# Designing a minibinder against a SigE family sigma factor

A tyrosine, its ring able to pack and its hydroxyl to hydrogen bond, stands out in the mostly helical binding site of the target, a SigE family RNA polymerase sigma factor from Nocardioidaceae.

Target sequence: MEFSEYVAARRTQLVRSAVLLGCPTADAEDLVQSTLTKALRSWSRVSRARQPDAYVYRILTNTLRDTRSRRWTDEVPTEVLPPTAAADDADVTTGLAVRRALAAMSREHREVLVLRFYADLSEAETAAALGIPAGTAKSRTARALAALAADDDIRSTRC

Starting binder, 88 residues in three helices: MEEEEEEEEELEKRAFKNLKTLEKYSKEVKKLVRERGDYDEEDLEIELLALIELMKGMLRGKPISPEEALERGERIYERMKRRQRRRR

Backbone model:
Amino acid sequence: MEFSEYVAARRTQLVRSAVLLGCPTADAEDLVQSTLTKALRSWSRVSRARQPDAYVYRILTNTLRDTRSRRWTDEVPTEVLPPTAAADDADVTTGLAVRRALAAMSREHREVLVLRFYADLSEAETAAALGIPAGTAKSRTARALAALAADDDIRSTRC
Amino acid sequence: MEEEEEEEEELEKRAFKNLKTLEKYSKEVKKLVRERGDYDEEDLEIELLALIELMKGMLRGKPISPEEALERGERIYERMKRRQRRRR
Repeated sequence: MEFSEYVAARRTQLVRSAVLLGCPTADAEDLVQSTLTKALRSWSRVSRARQPDAYVYRILTNTLRDTRSRRWTDEVPTEVLPPTAAADDADVTTGLAVRRALAAMSREHREVLVLRFYADLSEAETAAALGIPAGTAKSRTARALAALAADDDIRSTRC
Repeated sequence: MEEEEEEEEELEKRAFKNLKTLEKYSKEVKKLVRERGDYDEEDLEIELLALIELMKGMLRGKPISPEEALERGERIYERMKRRQRRRR
């Protein structure tokens, strides 16, 4: 698959994955552009890999960690804070509850949920993307799902 | 306290047992969303809501189909929109 074809097929998913992994929405396009630039430099190797998505998502998660280390945990500007209306409405907060629950999870749990179920990486691809054994990816995913299902915000969501 | 640990352990066992099914159904939900036409922010929100409904149903012992998950996601989304329109 040519790089341009890969980008056309994956760019939107990569941007959304970045947001779900904790990247501020305003930064997600730039993060993904940086990820794709790094993937391009190795594209002949990446395109021949059995799991090219795992390689690209490995770059994404590493790039996200570098940005978080530099900025998001220590120096959150006031205008980047959650909207003041975020808790106004239970129905509006259903989507916010999911993002809030993901944000409250450990990084390890958030990563496996987003990669396995939003990005559609297999267990093996997720393990490769995160640099962990496949058995660890499986057990961590099960624990992350259990934690998500037990979350008070998710449990209190009403139909 | 032992009851809470047993409930969490039960959820974990159910999650472990159903990982492949969740993976398959999650892809089906996304396929259904993309078949509806242009994929925009509304579709993204509906997709996330549907994926959560799918996961909740499976882990809580009331599994639903991808089609039902999408329908529930749409319904929840429409409720969100109606409340945003504000009534006096």

All structures and outcomes here come from computation, not measurement. Each candidate is made from the running best, initially the starting binder, and compared with it.

1. The predicted change in binding for L19W/L44Q is a decrease. Binder Leu19, on helix 1, originally touches target Lys138 and Thr141, while Leu44, on helix 2, meets target Arg16 and Tyr118. The candidate cannot be placed reliably, and either added bulk or added polarity could be responsible.

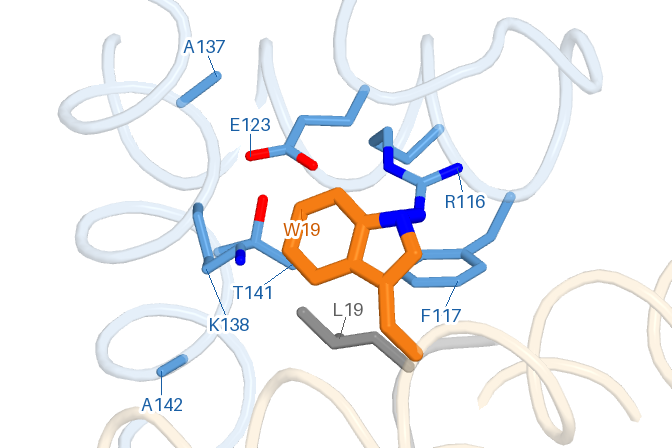
L19W, with the old side chain gray, the new one orange, and target residues including Lys138 and Thr141 blue. Each close-up shows one of several predicted models, with close polar atoms joined by dashes; only those that persist from model to model count as bonds in the text.

2. It seems that E12D, when placed in the running best, is unfavorable to predicted binding. Glu12, on binder helix 1, rests against target Ala142 and Arg143, forming a salt bridge with the latter. Aspartate keeps the charge but apparently cannot reach, and holds neither contact.

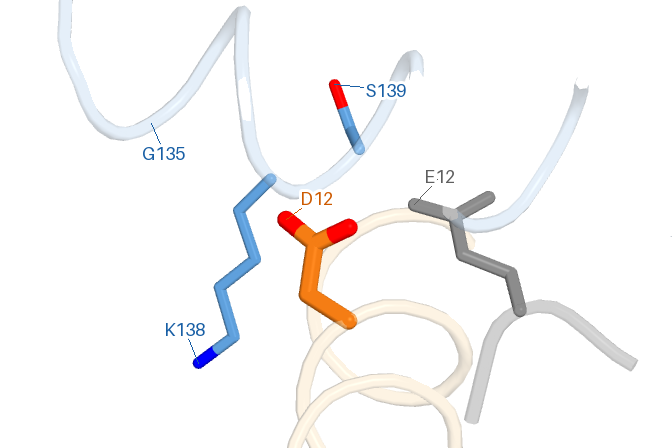
E12D, overlaid near target Gly135, Lys138 and Ser139.

3. Against the target, E47D makes for an essentially unchanged binder in the prediction. Binder Glu47, on helix 2, only grazes target Tyr118, so there is probably little to lose. Aspartate makes no lasting contact, and the binder shifts, trading contacts elsewhere.

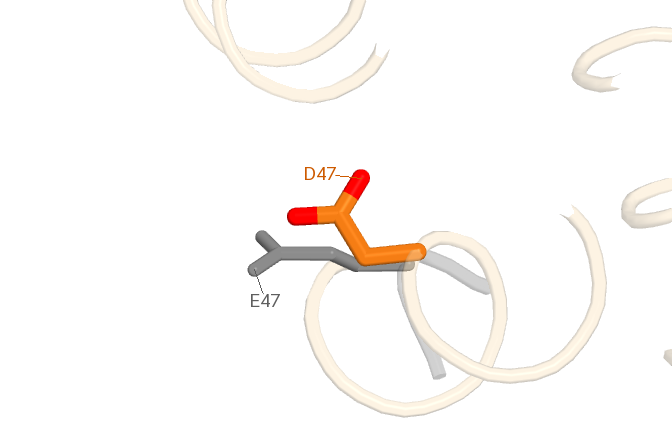
E47D, with old and new side chains overlaid.

4. The computed verdict on K30Y/I52K is greatly reduced binding. Binder Lys30, on helix 1, pairs with target Asp120 and hydrogen bonds to the backbone of Phe117 and Tyr118. Binder Ile52, on helix 2, meets target Val98. Removing a paired charge while putting another against a nonpolar surface may explain why no dependable complex emerges.

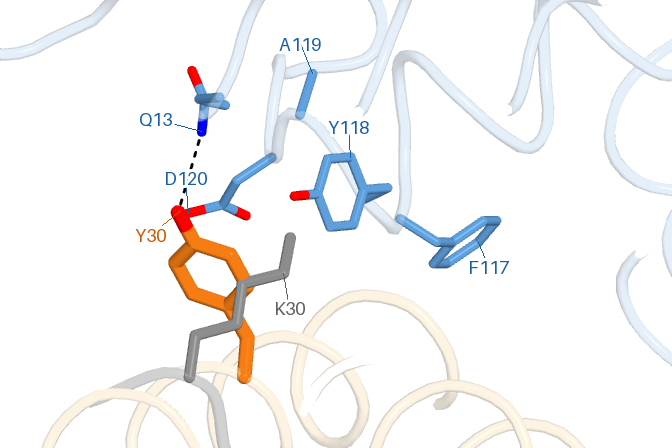
K30Y beside target Phe117, Tyr118 and Asp120.

5. For L22W/L48Y, predicted binding shows a large decrease. Binder Leu22, on helix 1, lies against target Phe117, and Leu48, on helix 2, against target Leu20 and Tyr118. The candidate's placement is uncertain, perhaps because one or both larger rings do not fit.

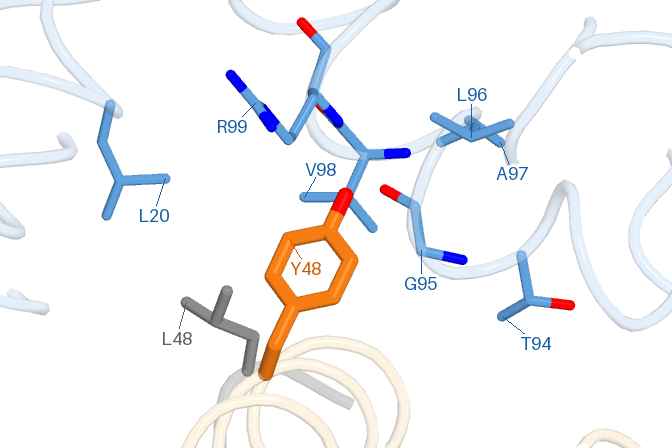
L48Y, overlaid near target Leu20, Leu96 and Val98.

6. In the running best, L59F appears unfavorable to modelled binding. Binder Leu59, on helix 2, touches target Leu145 and Ala149. Phenylalanine exchanges Leu145 for Ala146, and binder Leu11, Phe16 and Leu19 lose contacts, suggesting that the ring disturbs the seating of helix 1.

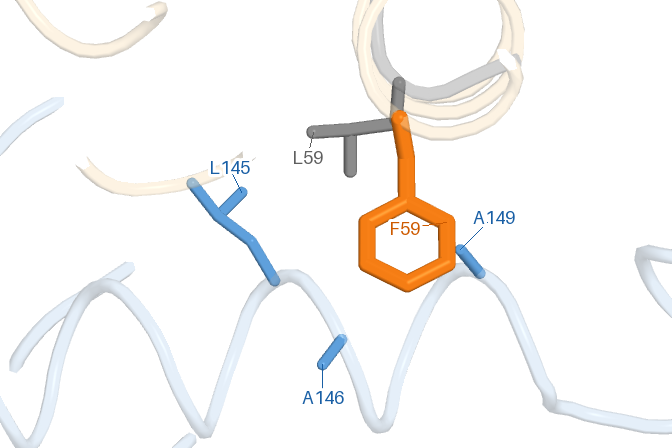
L59F beside target Leu145, Ala146 and Ala149.

7. A15F/F16Q makes for a far worse predicted binder. On binder helix 1, Ala15 faces target Ala142 and Leu145, while Phe16 covers target Lys138 and Ala142. Without a trustworthy new structure, crowding at the first position cannot be separated from lost aromatic packing at the second.

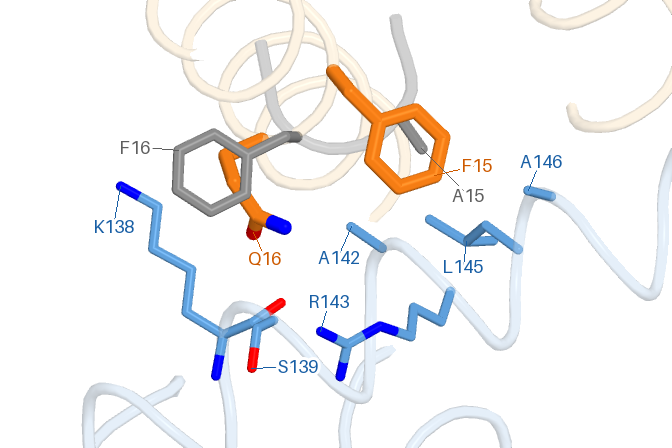
A15F/F16Q, overlaid near target Lys138, Ala142 and Leu145.

8. The verdict on A15M is about the same predicted binding. Methionine keeps alanine's contacts and adds target Ala146, so a longer, flexible side chain fits. Binder Met55 and Leu59 lose contacts, possibly cancelling the gains.

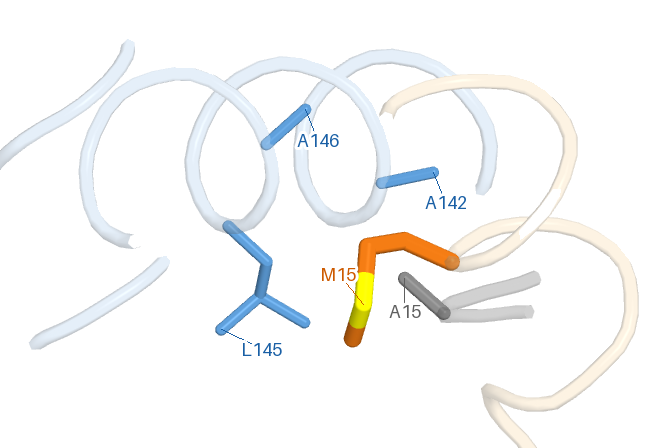
A15M beside target Ala142, Leu145 and Ala146.

9. The computed change in binding for K30Y alone is probably a decrease. Tyrosine merely brushes target Gln13 and Asp120, giving up lysine's salt bridge and backbone hydrogen bonds. This milder result suggests that I52K contributes to the large loss in candidate 4.

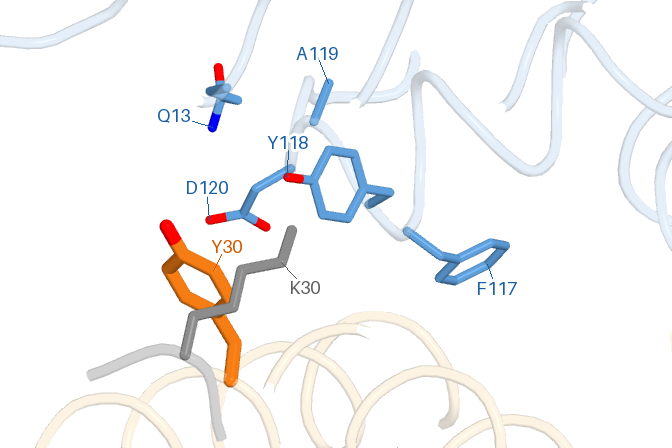
K30Y beside target Gln13, Tyr118 and Asp120.

10. It seems that E12D/K27M is unfavorable to predicted binding. Binder Asp12 again loses hold of the target, and Met27, also on helix 1, only skims target Asp120, where lysine packed. E12D alone is unfavorable, so the methionine's share is unclear.

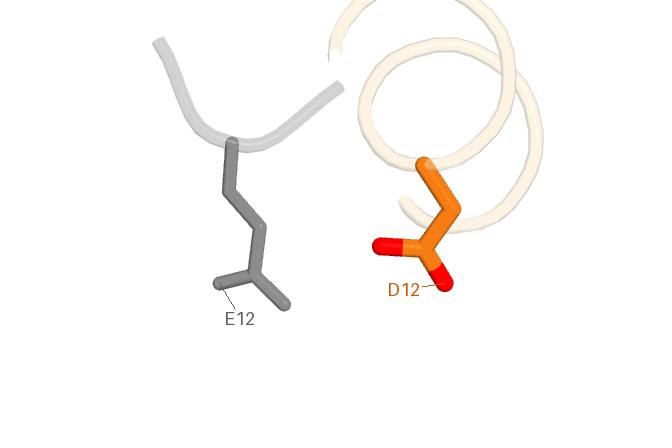
E12D, with old and new side chains overlaid.

11. Against the target, A15S/L19H makes for a far worse binder in the model, with no reliable placement. Both mutations put polar groups where binder Ala15 and Leu19 offered hydrocarbon to the target helix spanning Lys138 to Leu145, which plausibly spoils that packing.

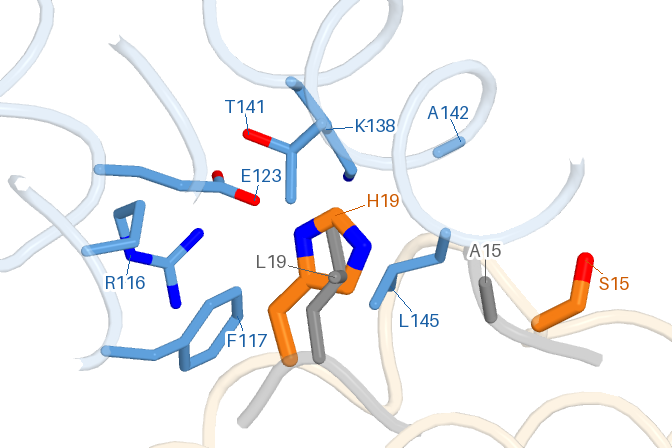
A15S/L19H beside target Lys138, Thr141, Ala142 and Leu145.

12. The verdict on L49W is greatly improved predicted binding. Binder Leu49, on helix 2, has no consistent target contact, whereas tryptophan reaches target Ala97, Val98 and Ile154. Its broad ring probably covers nonpolar surface that leucine leaves unused. Binder Met55 also gains target Leu148. This candidate becomes the running best.

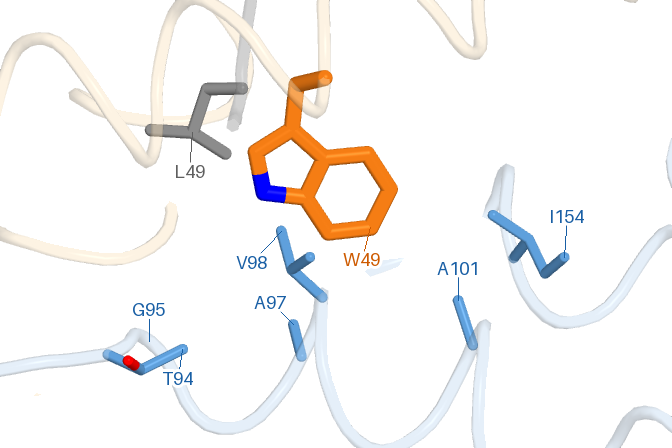
L49W beside target Ala97, Val98 and Ile154.

13. The predicted change in binding for K56I is an increase. In the running best, binder Lys56, on helix 2, touches target Leu148 and hydrogen bonds to the Asp151 backbone. Isoleucine instead lies against target Ala149 and Arg158, and that arginine gains a salt bridge with binder Glu53. These gains apparently outweigh a lost salt bridge between binder Arg60 and target Asp152. K56I is carried forward.

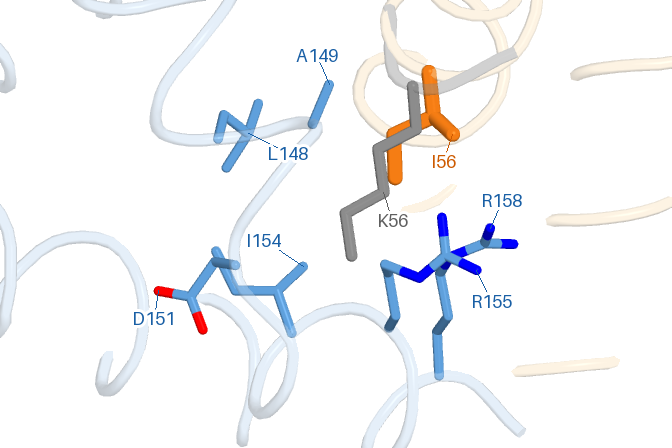
K56I beside target Leu148, Ala149 and Arg158.

14. Placed in the running best, E12I/L44F seems favorable to computed binding. Binder Ile12 loses target Ala142 but, unlike aspartate, stays against Arg143. Binder Phe44 keeps leucine's contacts with target Arg16 and Tyr118 and adds Leu20. Broader nonpolar packing may help, but neither mutation is tested alone. Both are kept.

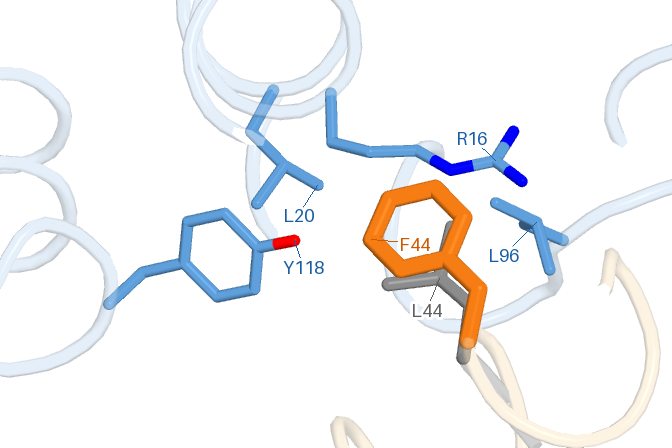
L44F beside target Arg16, Leu20 and Tyr118.

15. R34D makes for a binder of much the same expected strength. Binder Arg34, on helix 1, only grazes target Gln13 and Tyr118, and aspartate makes no lasting contact. The position seems too peripheral for its charge to matter, and the mutation is dropped.

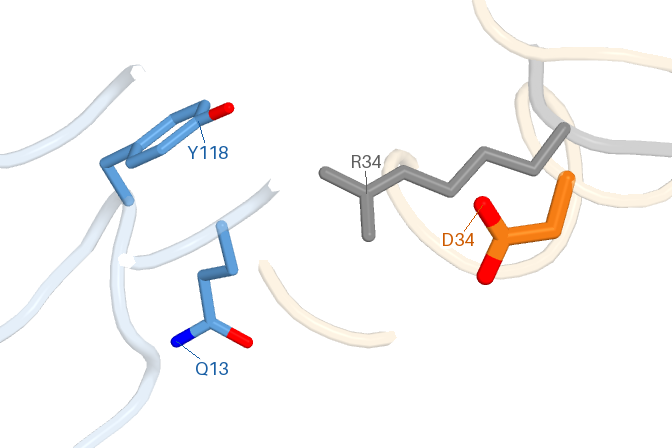
R34D near target Gln13 and Tyr118.

16. The computed verdict on E8F is essentially unchanged binding. Binder Glu8, on helix 1, has no regular target partner, while phenylalanine reaches target Ala146, Ala147 and Ala150. The contacts do not explain why this brings no benefit. Glu8 stays.

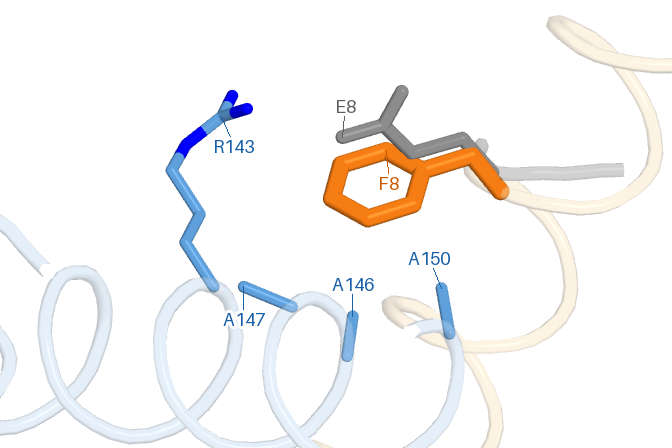
E8F beside target Ala146, Ala147 and Ala150.

17. For L22I/E41L, predicted binding shows no real change. Binder Ile22 keeps target Phe117 but loses Leu145. On helix 2, binder Leu41 trades glutamate's salt bridge with target Arg16 for packing against Asp91 and Val92. The effects may cancel, and neither mutation is kept.

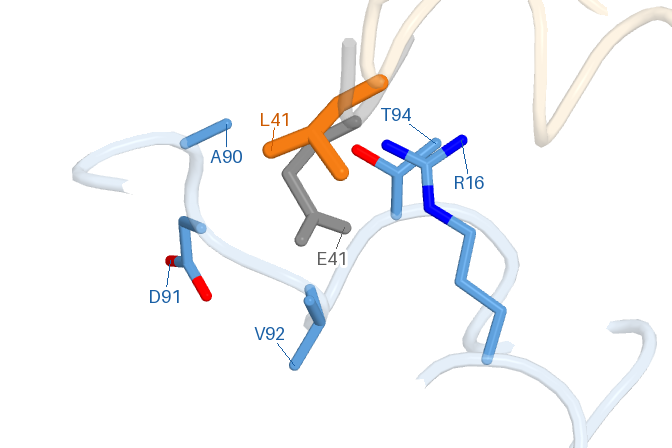
E41L beside target Arg16, Asp91 and Val92.

18. It seems that M80L is inconsequential for predicted binding. Binder Met80, on helix 3, brushes target Ala97, while leucine settles against Thr94 and Thr157. Binder Glu53 loses its packing with target Arg158, perhaps offsetting the gain. The running best stands.

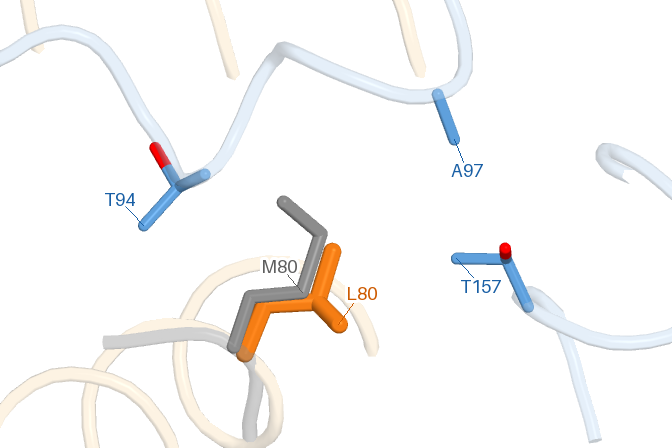
M80L beside target Thr94, Ala97 and Thr157.

The overall best is candidate 14, which carries E12I/L44F/L49W/K56I and is predicted to bind far better than the start.

Final sequence: MEEEEEEEEELIKRAFKNLKTLEKYSKEVKKLVRERGDYDEEDFEIELWALIELMIGMLRGKPISPEEALERGERIYERMKRRQRRRR

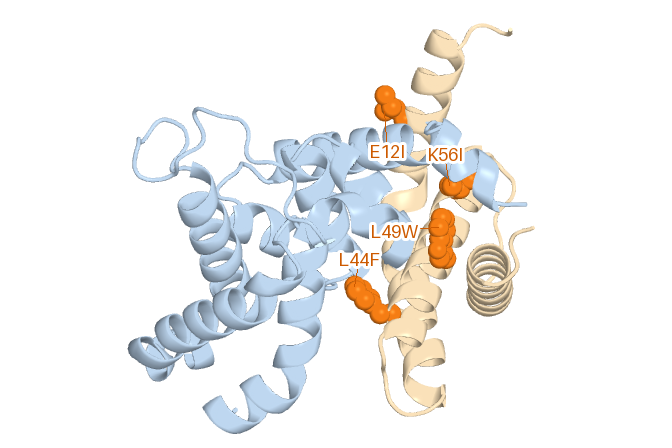
The final complex, with the target pale blue, the binder pale orange and the mutated side chains as orange spheres.

The predictions favor a broad nonpolar face on binder helix 2. Tryptophan at 49, against target Val98 and Thr157 in the final complex, gives the clearest gain, followed by isoleucine at 56, against target Ala149 and Arg158. Binder Leu48, Ile52, Met55 and Leu59 fill out that face, and Phe44, beside target Tyr118, is favored together with Ile12.

On binder helix 1, they favor nonpolar side chains at 15, 16, 19 and 22, a residue at 12 that stays against target Arg143, and probably lysine at 30 to pair with target Asp120. They disfavor aspartate at 12, phenylalanine at 59, and the tested pairs that bring polar groups or bulkier rings into already packed positions, E12I/L44F excepted. Extra packing at the edges, as at binder positions 8 and 80, brings no clear predicted gain.